# Reading a Nanobody Interface on Trigger Factor, One Trial at a Time

## The starting pose

The target is trigger factor from Rhodobacterales, in a sequence that may be only one domain of the protein. The binder is a nanobody of 116 residues. All structures and binding outcomes here are computed, not measured, so whether any of these designs really binds is unknown.

Target sequence: MLEGAWTLTRTISHADGAEHRFDGTAVFRWDVSGLIQDEEGVLSATDGRPGLRATRRYLWREDRKTVDILFEDGRPFHSIPLGVDRPEAVHECPPDTYRVAYDFGDPAAWTARWHVSGPRKDYVMKSRYRRAPGASAAG

Starting design: QVQLVESGGGLVQPGGRLRLSCAASGFALLSLRYQWYRQSPGTERELVAAILAFEHKTDYGDSVKGRFTISRDNAKTTVYLEMNSLKPEDTATYYCSAYAMQIKYWGRGTQVTVSS

Co-folded model of the target and the binder:
């Protein structure tokens, strides 16, 4: 179950050697249509200087044996099977290809790895989600 | 360095004009889309205008169509918002935003106040 708050760390490594780091939180909360994934934190270069506030929202919709992940405006992104520890998916947005591998084997600490490639893009994004301490709020 | 730096806000009378600037640097230069958002206290952040980085297509919120123009200086990494016929309801903090690497990132904002 993904609902609740997660500490989120992320690295983004580009083919040209540039690297960026994200540190923040992810909150998964129910809405009338399903689960909303909200991320907020700071995106910075690897030089340790203050970065920029960064956000990301995806919508998760369970449908029988799959989960459909949608962009914040509701457009389809990708789908993964329920009950699989290490699901993978591909999203084609020509000329770019987005490949993701999830690892849900540890329910308190899961990861997502994206490899995005195209004529002007080539990066790997690794995200680590750890259940936040005290995140079980009286809610 | 990653930067989105807004400038050009201020106090202006109704019917006045302002030009906002957003200077982008670092990986913000790889963005697919640049945007202006605004937010008044107690409201949600509202899309004002957007420009696609490589196609120069623009889009506008209904409340600003015909009054605001988003543009980009191709010789520099700057995105502009020309605001004409300003109204008190345009009073807000205006944020520059960019989208890249599946992430939306934000400038710190510049205040626009329209008051007599």

In the modelled pose, CDR3 does most of the work. Binder Met101 sits against target Ile12, His14 and Tyr123. Gln102 hydrogen-bonds to target Tyr58 and lies on Tyr98, Trp114 and Met125. Lys104 pairs backbone to backbone with target Thr55 and forms a salt bridge with Glu72, while Tyr105 covers Leu43 and Ala54. Beside CDR3, Trp106 contacts target Arg53 and Thr55. In CDR1, Phe27 rests on target His20 and Leu43.

Each trial changes the parent, the best design so far. A replacement is kept only if the whole variant is predicted to be better.

## CDR3 and the start of CDR1

Trial 1. Could you be kind and say whether, after Y99F + K104V in CDR3, the binder attaches to the target better than before?

Prediction: No, it attaches less well, and the starting design remains the parent. Val104 keeps the backbone pairing with target Thr55 but loses the salt bridge with Glu72. Phe99 gives up a slight contact with target Phe71, and Phe27 lets go of His20 and Leu43. A likely reason is that uncharged valine cannot answer the negative charge of Glu72, though the two replacements are not separated.

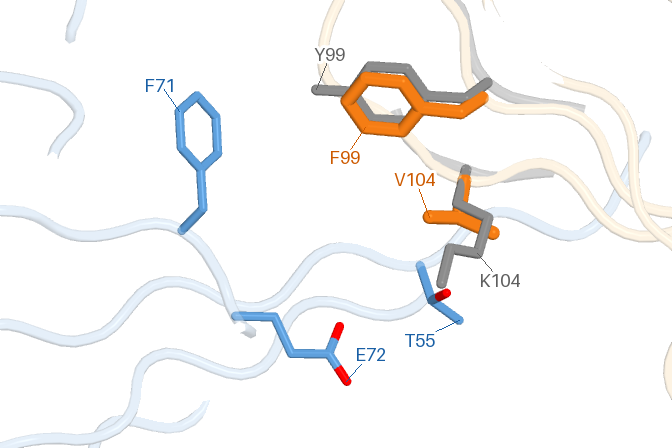
Close-up of K104V and Y99F near target Thr55, Phe71 and Glu72, with the old side chains gray, the new ones orange and the target's residues blue. Throughout, dashed lines are the polar contacts of just the one model drawn; only those that persist from model to model count as bonds in the text.

Trial 2. Would the F27L + L32I + Y105F variant be a stronger or a weaker candidate for binding the target?

Prediction: Neither; it seems about equivalent, so the parent stays. Leu27 still covers target His20 and Leu43, as Phe27 did. Phe105 keeps Leu43 and Ala54 and adds Leu52, while Ile32 loses only a faint touch on Lys121. The likely reason is that the greasy contacts survive: Phe105 lacks tyrosine's hydroxyl but keeps its aromatic ring.

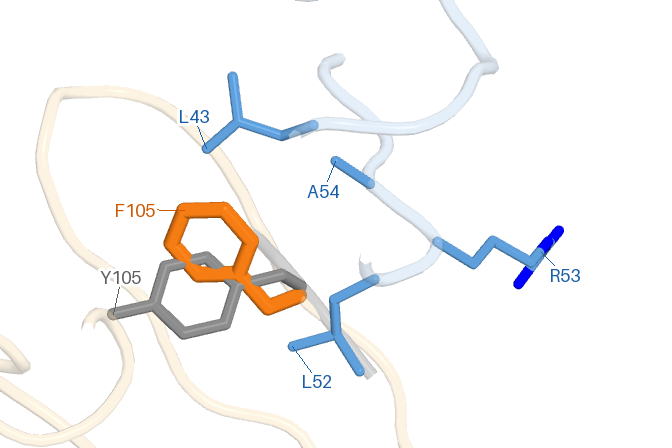
Close-up of Y105F near target Leu43, Leu52, Arg53 and Ala54.

Trial 3. Gain, loss or no change from F27R + L32Y + Y105G?

Prediction: A large loss; the parent stays. The model cannot place this variant reliably, so there are no new contacts to compare. What is at stake is clear from the parent, where Phe27 and Tyr105 both cover target Leu43. Arginine brings charge to that greasy patch and glycine brings no side chain at all, which may explain the loss, but the three replacements cannot be told apart.

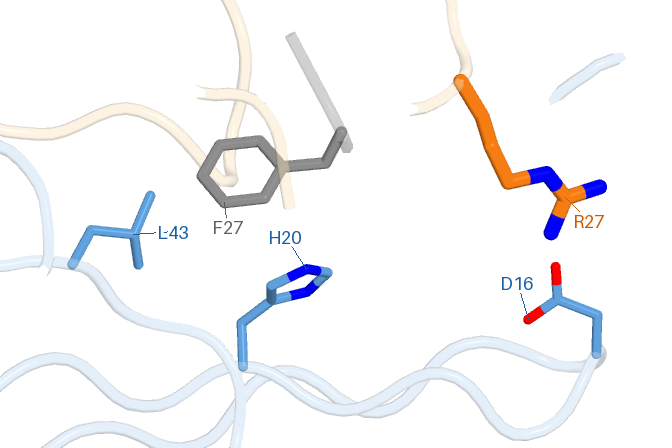
Close-up of F27R, with the variant laid onto the earlier design's pose, near target Asp16, His20 and Leu43.

## CDR3 positions 101 and 103

Trial 4. Could you kindly say whether the binder attaches better than before after M101E, a single replacement in CDR3?

Prediction: Yes, it attaches better, and this variant becomes the parent. Glu101 stays against target Ile12, His14 and Tyr123, as Met101 did, and adds a hydrogen bond to His14. Phe27 loses His20 and Leu43, yet the balance is still favorable. Since nothing else changes, the gain belongs to this replacement, probably because a polar, charged group suits the histidine better than methionine does.

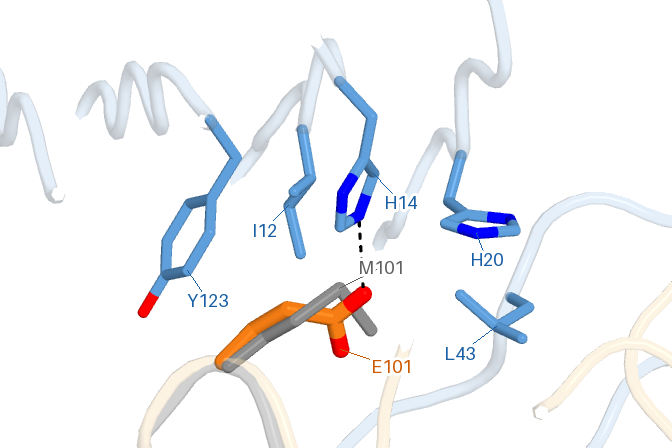
Close-up of M101E near target Ile12, His14, His20, Leu43 and Tyr123.

Trial 5. Is the F27Q + L29A + I103R variant a stronger or a weaker candidate for binding?

Prediction: Much weaker, it seems; the parent stays. Again no reliable pose emerges. In the parent, Phe27 now lies on target Leu52, Leu29 grazes His14 and Arg120, and Ile103 rests on Arg10. One plausible problem is that Arg103 would put a positive charge near the target's own Arg10, but the trial does not isolate it.

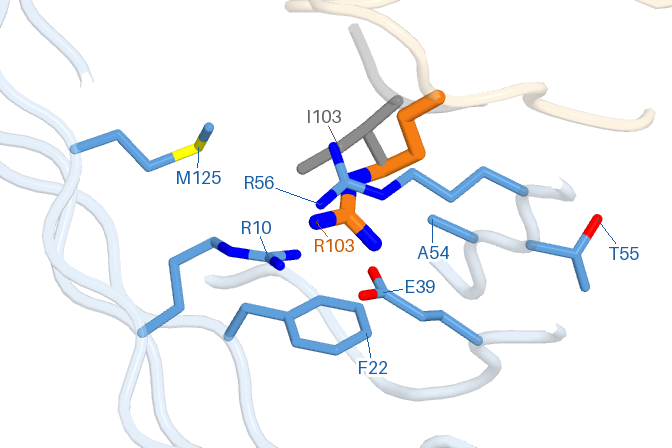
Close-up of I103R near target Arg10, Phe22, Glu39, Ala54, Thr55, Arg56 and Met125.

## CDR3 position 102, with CDR1 and CDR2

Trial 6. Gain, loss or no change from A28R + Q102G?

Prediction: Loss; the parent stays. In CDR1, Arg28 does find partners that Ala28 lacked: it lies on target His14 and forms a salt bridge with Asp16. In CDR3, Gly102 gives up the hydrogen bond to Tyr58 and the contact with Tyr98. Glu101 also leaves Ile12 and His14 for a salt bridge with Lys121. The likely cost is at 102, since glycine has no side chain to replace glutamine's contacts.

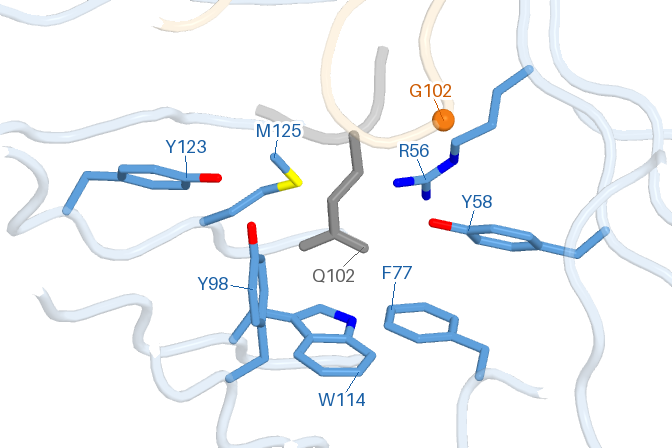
Close-up of Q102G, made alongside A28R, near target Arg56, Tyr58, Phe77, Tyr98, Trp114, Tyr123 and Met125.

Trial 7. Would you say that after L32I + Q102G the binder attaches to the target better than before?

Prediction: No, it attaches less well; the parent stays. Residue 32 in CDR1 has no steady target contact before or after. Gly102 again loses target Tyr58 and Tyr98, and the whole pose shifts. Glu101 swaps Ile12 and His14 for Tyr98 and Lys121, and Gln1 gains Arg49. The missing glutamine side chain is the likelier cause, as leucine and isoleucine are so alike.

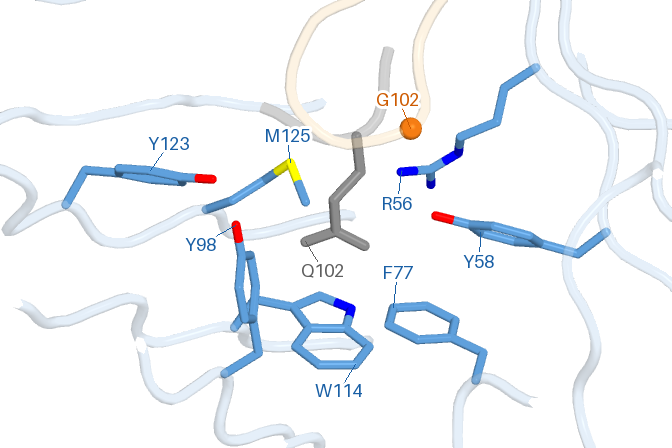
Close-up of Q102G, made alongside L32I, near target Arg56, Tyr58, Phe77, Tyr98, Trp114, Tyr123 and Met125.

Trial 8. Would the R33I + F54L + Q102G variant be stronger or weaker?

Prediction: Weaker, it seems; the parent stays. Arg33 in CDR1 touches nothing steadily, nor does Ile33. Leu54 in CDR2 loses a slight contact with target Arg120, and Gly102 keeps only faint touches where Gln102 held Tyr58 and Tyr98. The pose shifts, bringing Leu30 and Glu101 to Lys121. Those new contacts apparently do not compensate, though the three replacements share the result.

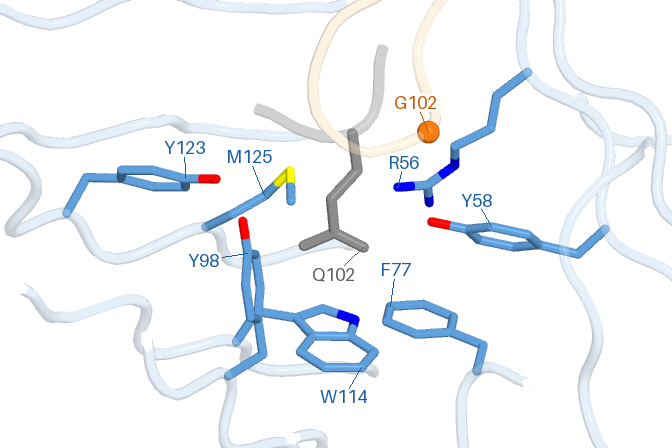
Close-up of Q102G, made alongside R33I and F54L, near target Arg56, Tyr58, Phe77, Tyr98, Trp114, Tyr123 and Met125.

Trial 9. Gain, loss or no change from A28R + L29N + S31D, all in CDR1?

Prediction: Gain; this variant becomes the parent. Arg28 reaches target His14 and Ala18 and forms a salt bridge with Asp16, where Ala28 had no steady contact. Asn29 only grazes Arg120 and Lys121, and Asp31 touches nothing steadily. The opposite charges of Arg28 and Asp16 offer the clearest reason, but the gain belongs to the trio.

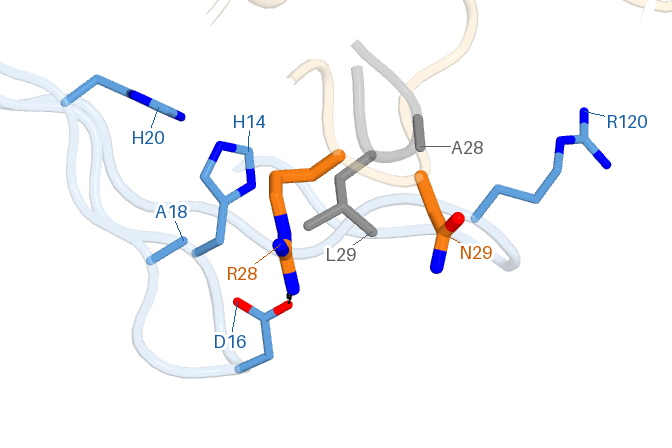
Close-up of A28R and L29N, with the old binder laid onto the new pose, near target His14, Asp16, Ala18, His20 and Arg120.

Trial 10. After H56G + Q102G, does the binder attach better than before, if you would be so kind?

Prediction: No, it attaches less well; the parent stays. Residue 56 in CDR2 has no steady contact in either form. Gln102 in this parent holds target Tyr58, Tyr98, Trp114 and Met125; Gly102 merely brushes its surroundings. Glu101 moves from Ile12 and His14 to Tyr98. The loss again fits the missing side chain at 102.

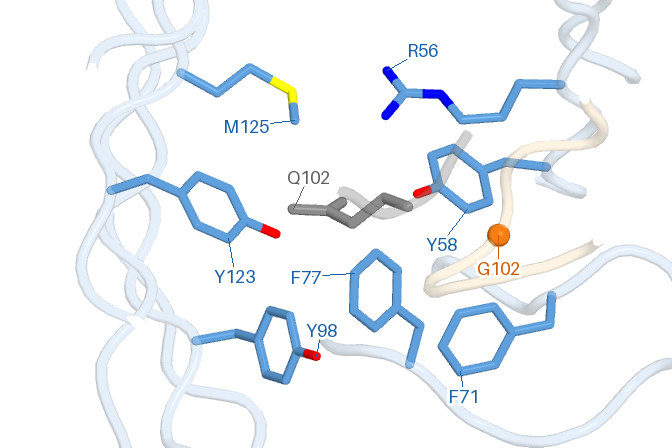
Close-up of Q102G, made alongside H56G, near target Arg56, Tyr58, Phe71, Phe77, Tyr98, Tyr123 and Met125.

## CDR3 position 103, with CDR1

Trial 11. Is the R28K + I103F variant a stronger or a weaker candidate?

Prediction: Much weaker, it seems; the parent stays. Lys28 keeps target His14 and the salt bridge with Asp16 but loses Ala18. Phe103 touches far more than Ile103 did, adding Arg10, Ile12, Phe22, Arg56 and Met125 to Ala54. The contacts therefore do not explain the drop; they show that more contact need not mean better predicted binding.

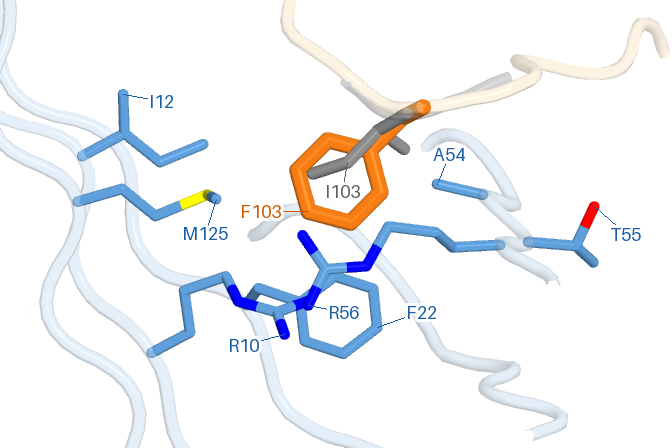
Close-up of I103F near target Arg10, Ile12, Phe22, Ala54, Thr55, Arg56 and Met125.

Trial 12. Gain, loss or no change from L32I + I103V?

Prediction: Gain; this variant becomes the parent. Val103 rests on target Arg56 instead of Ala54, while residue 32 still has no steady contact. Nearby, Asn29 now lies on Lys121 and Leu30 pairs backbone to backbone with Arg120, although Asp31 comes close to the like-charged Asp96. The added CDR1 contacts may account for the gain, which the two replacements share.

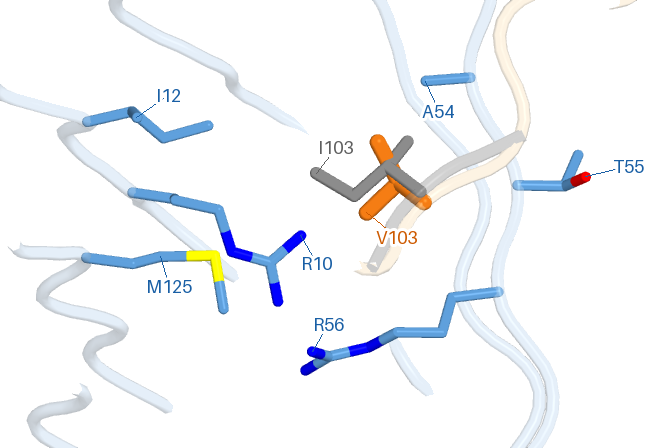
Close-up of I103V near target Arg10, Ile12, Ala54, Thr55, Arg56 and Met125.

## CDR3 and CDR2 around the aromatic residues

Trial 13. Could you say whether Y99F + Q102S makes the binder attach better than before?

Prediction: No, it attaches less well; the parent stays. Gln102 hydrogen-bonds to target Tyr58 and Tyr123 and covers Tyr98, Trp114 and Met125; Ser102 only rests on Phe71. Phe99 loses a faint touch on that same Phe71, and several CDR1 contacts go too. Serine is polar but short, which probably leaves it unable to cover what glutamine covers.

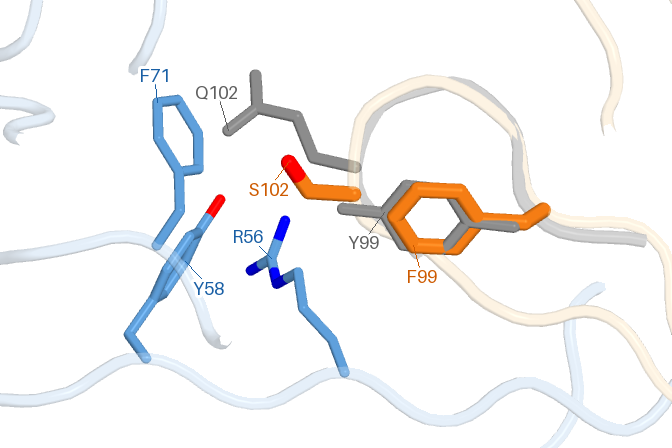
Close-up of Q102S and Y99F, with the old binder laid onto the new pose, near target Arg56, Tyr58 and Phe71.

Trial 14. Would F54V + Y105I give a stronger or a weaker candidate?

Prediction: Much weaker, it seems; the parent stays. Val54 loses Phe54's contact with target Arg120. Ile105 keeps Leu43 and Leu52 but loses Ala54, and Leu4, Leu30 and Asp31 also drop contacts. Both replacements remove an aromatic ring, a plausible common cause, though their shares are unknown.

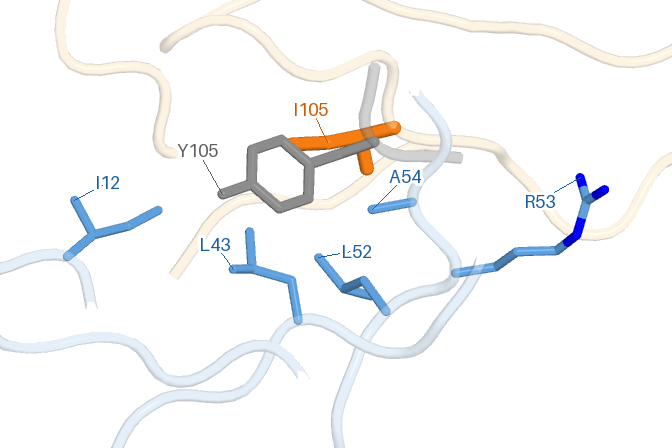
Close-up of Y105I near target Ile12, Leu43, Leu52, Arg53 and Ala54.

Trial 15. Gain, loss or no change from F54Y + Y99T?

Prediction: Loss; the parent stays. Tyr54 no longer meets target Arg120, and Thr99 loses the faint touch on Phe71. Arg28, Asn29 and Leu30 each lose a contact, while Glu101 turns to Lys121 and Tyr123. Tyrosine's added hydroxyl may disturb the fit at 54, but the pair leaves this open.

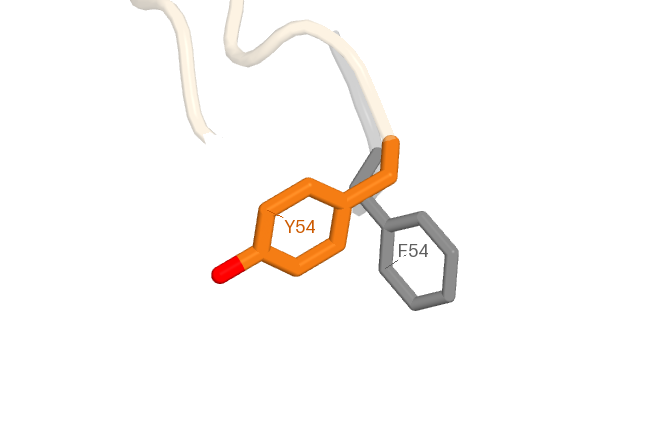
Close-up of F54Y, with the old binder laid onto the new pose; no target residue is close enough to be drawn.

## The whole interface

The overall best is the variant from trial 12, predicted to be far better than the starting design. It carries A28R, L29N, S31D, L32I, M101E and I103V.

Final design: QVQLVESGGGLVQPGGRLRLSCAASGFRNLDIRYQWYRQSPGTERELVAAILAFEHKTDYGDSVKGRFTISRDNAKTTVYLEMNSLKPEDTATYYCSAYAEQVKYWGRGTQVTVSS

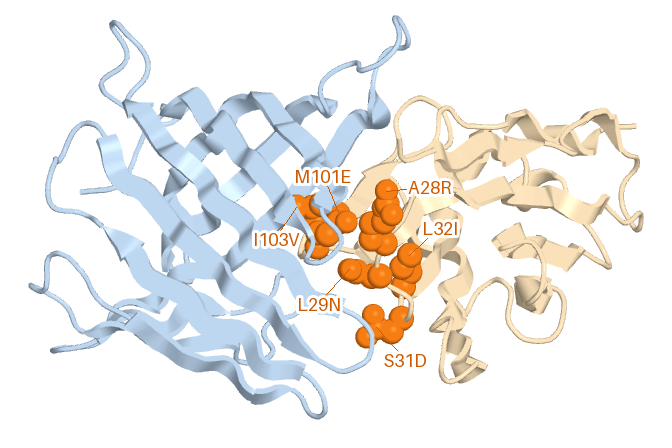
The whole final complex, with the target pale blue, the binder pale orange and the side chains that differ from the start shown as orange spheres.

## What this target wants from a binder

The predictions favor a CDR3 that mixes polar and aromatic side chains. Position 101 wants glutamate, near target His14; this is the one lesson resting on a single replacement. Position 102 wants glutamine, long and polar among the target's aromatic residues: glycine and serine do worse in every combination tried. Position 105 wants an aromatic ring over Leu43 and Ala54. Phenylalanine does about as well as tyrosine, while variants with glycine or isoleucine fall far behind.

Position 103 seems to suit a modest aliphatic side chain such as valine; the variants with arginine or phenylalanine do much worse. Lysine at 104 is worth keeping for Glu72, and tyrosine at 99 and phenylalanine at 54 are safer left alone, though none of these was tested by itself.

In CDR1, a positive charge at 28 can meet target Asp16, and arginine is the favored choice so far. Position 27 tolerates leucine, while variants with arginine or glutamine there fare badly. Avoid trimming 102, adding charge at 27 or bulk at 103, and judging a design by its number of contacts alone.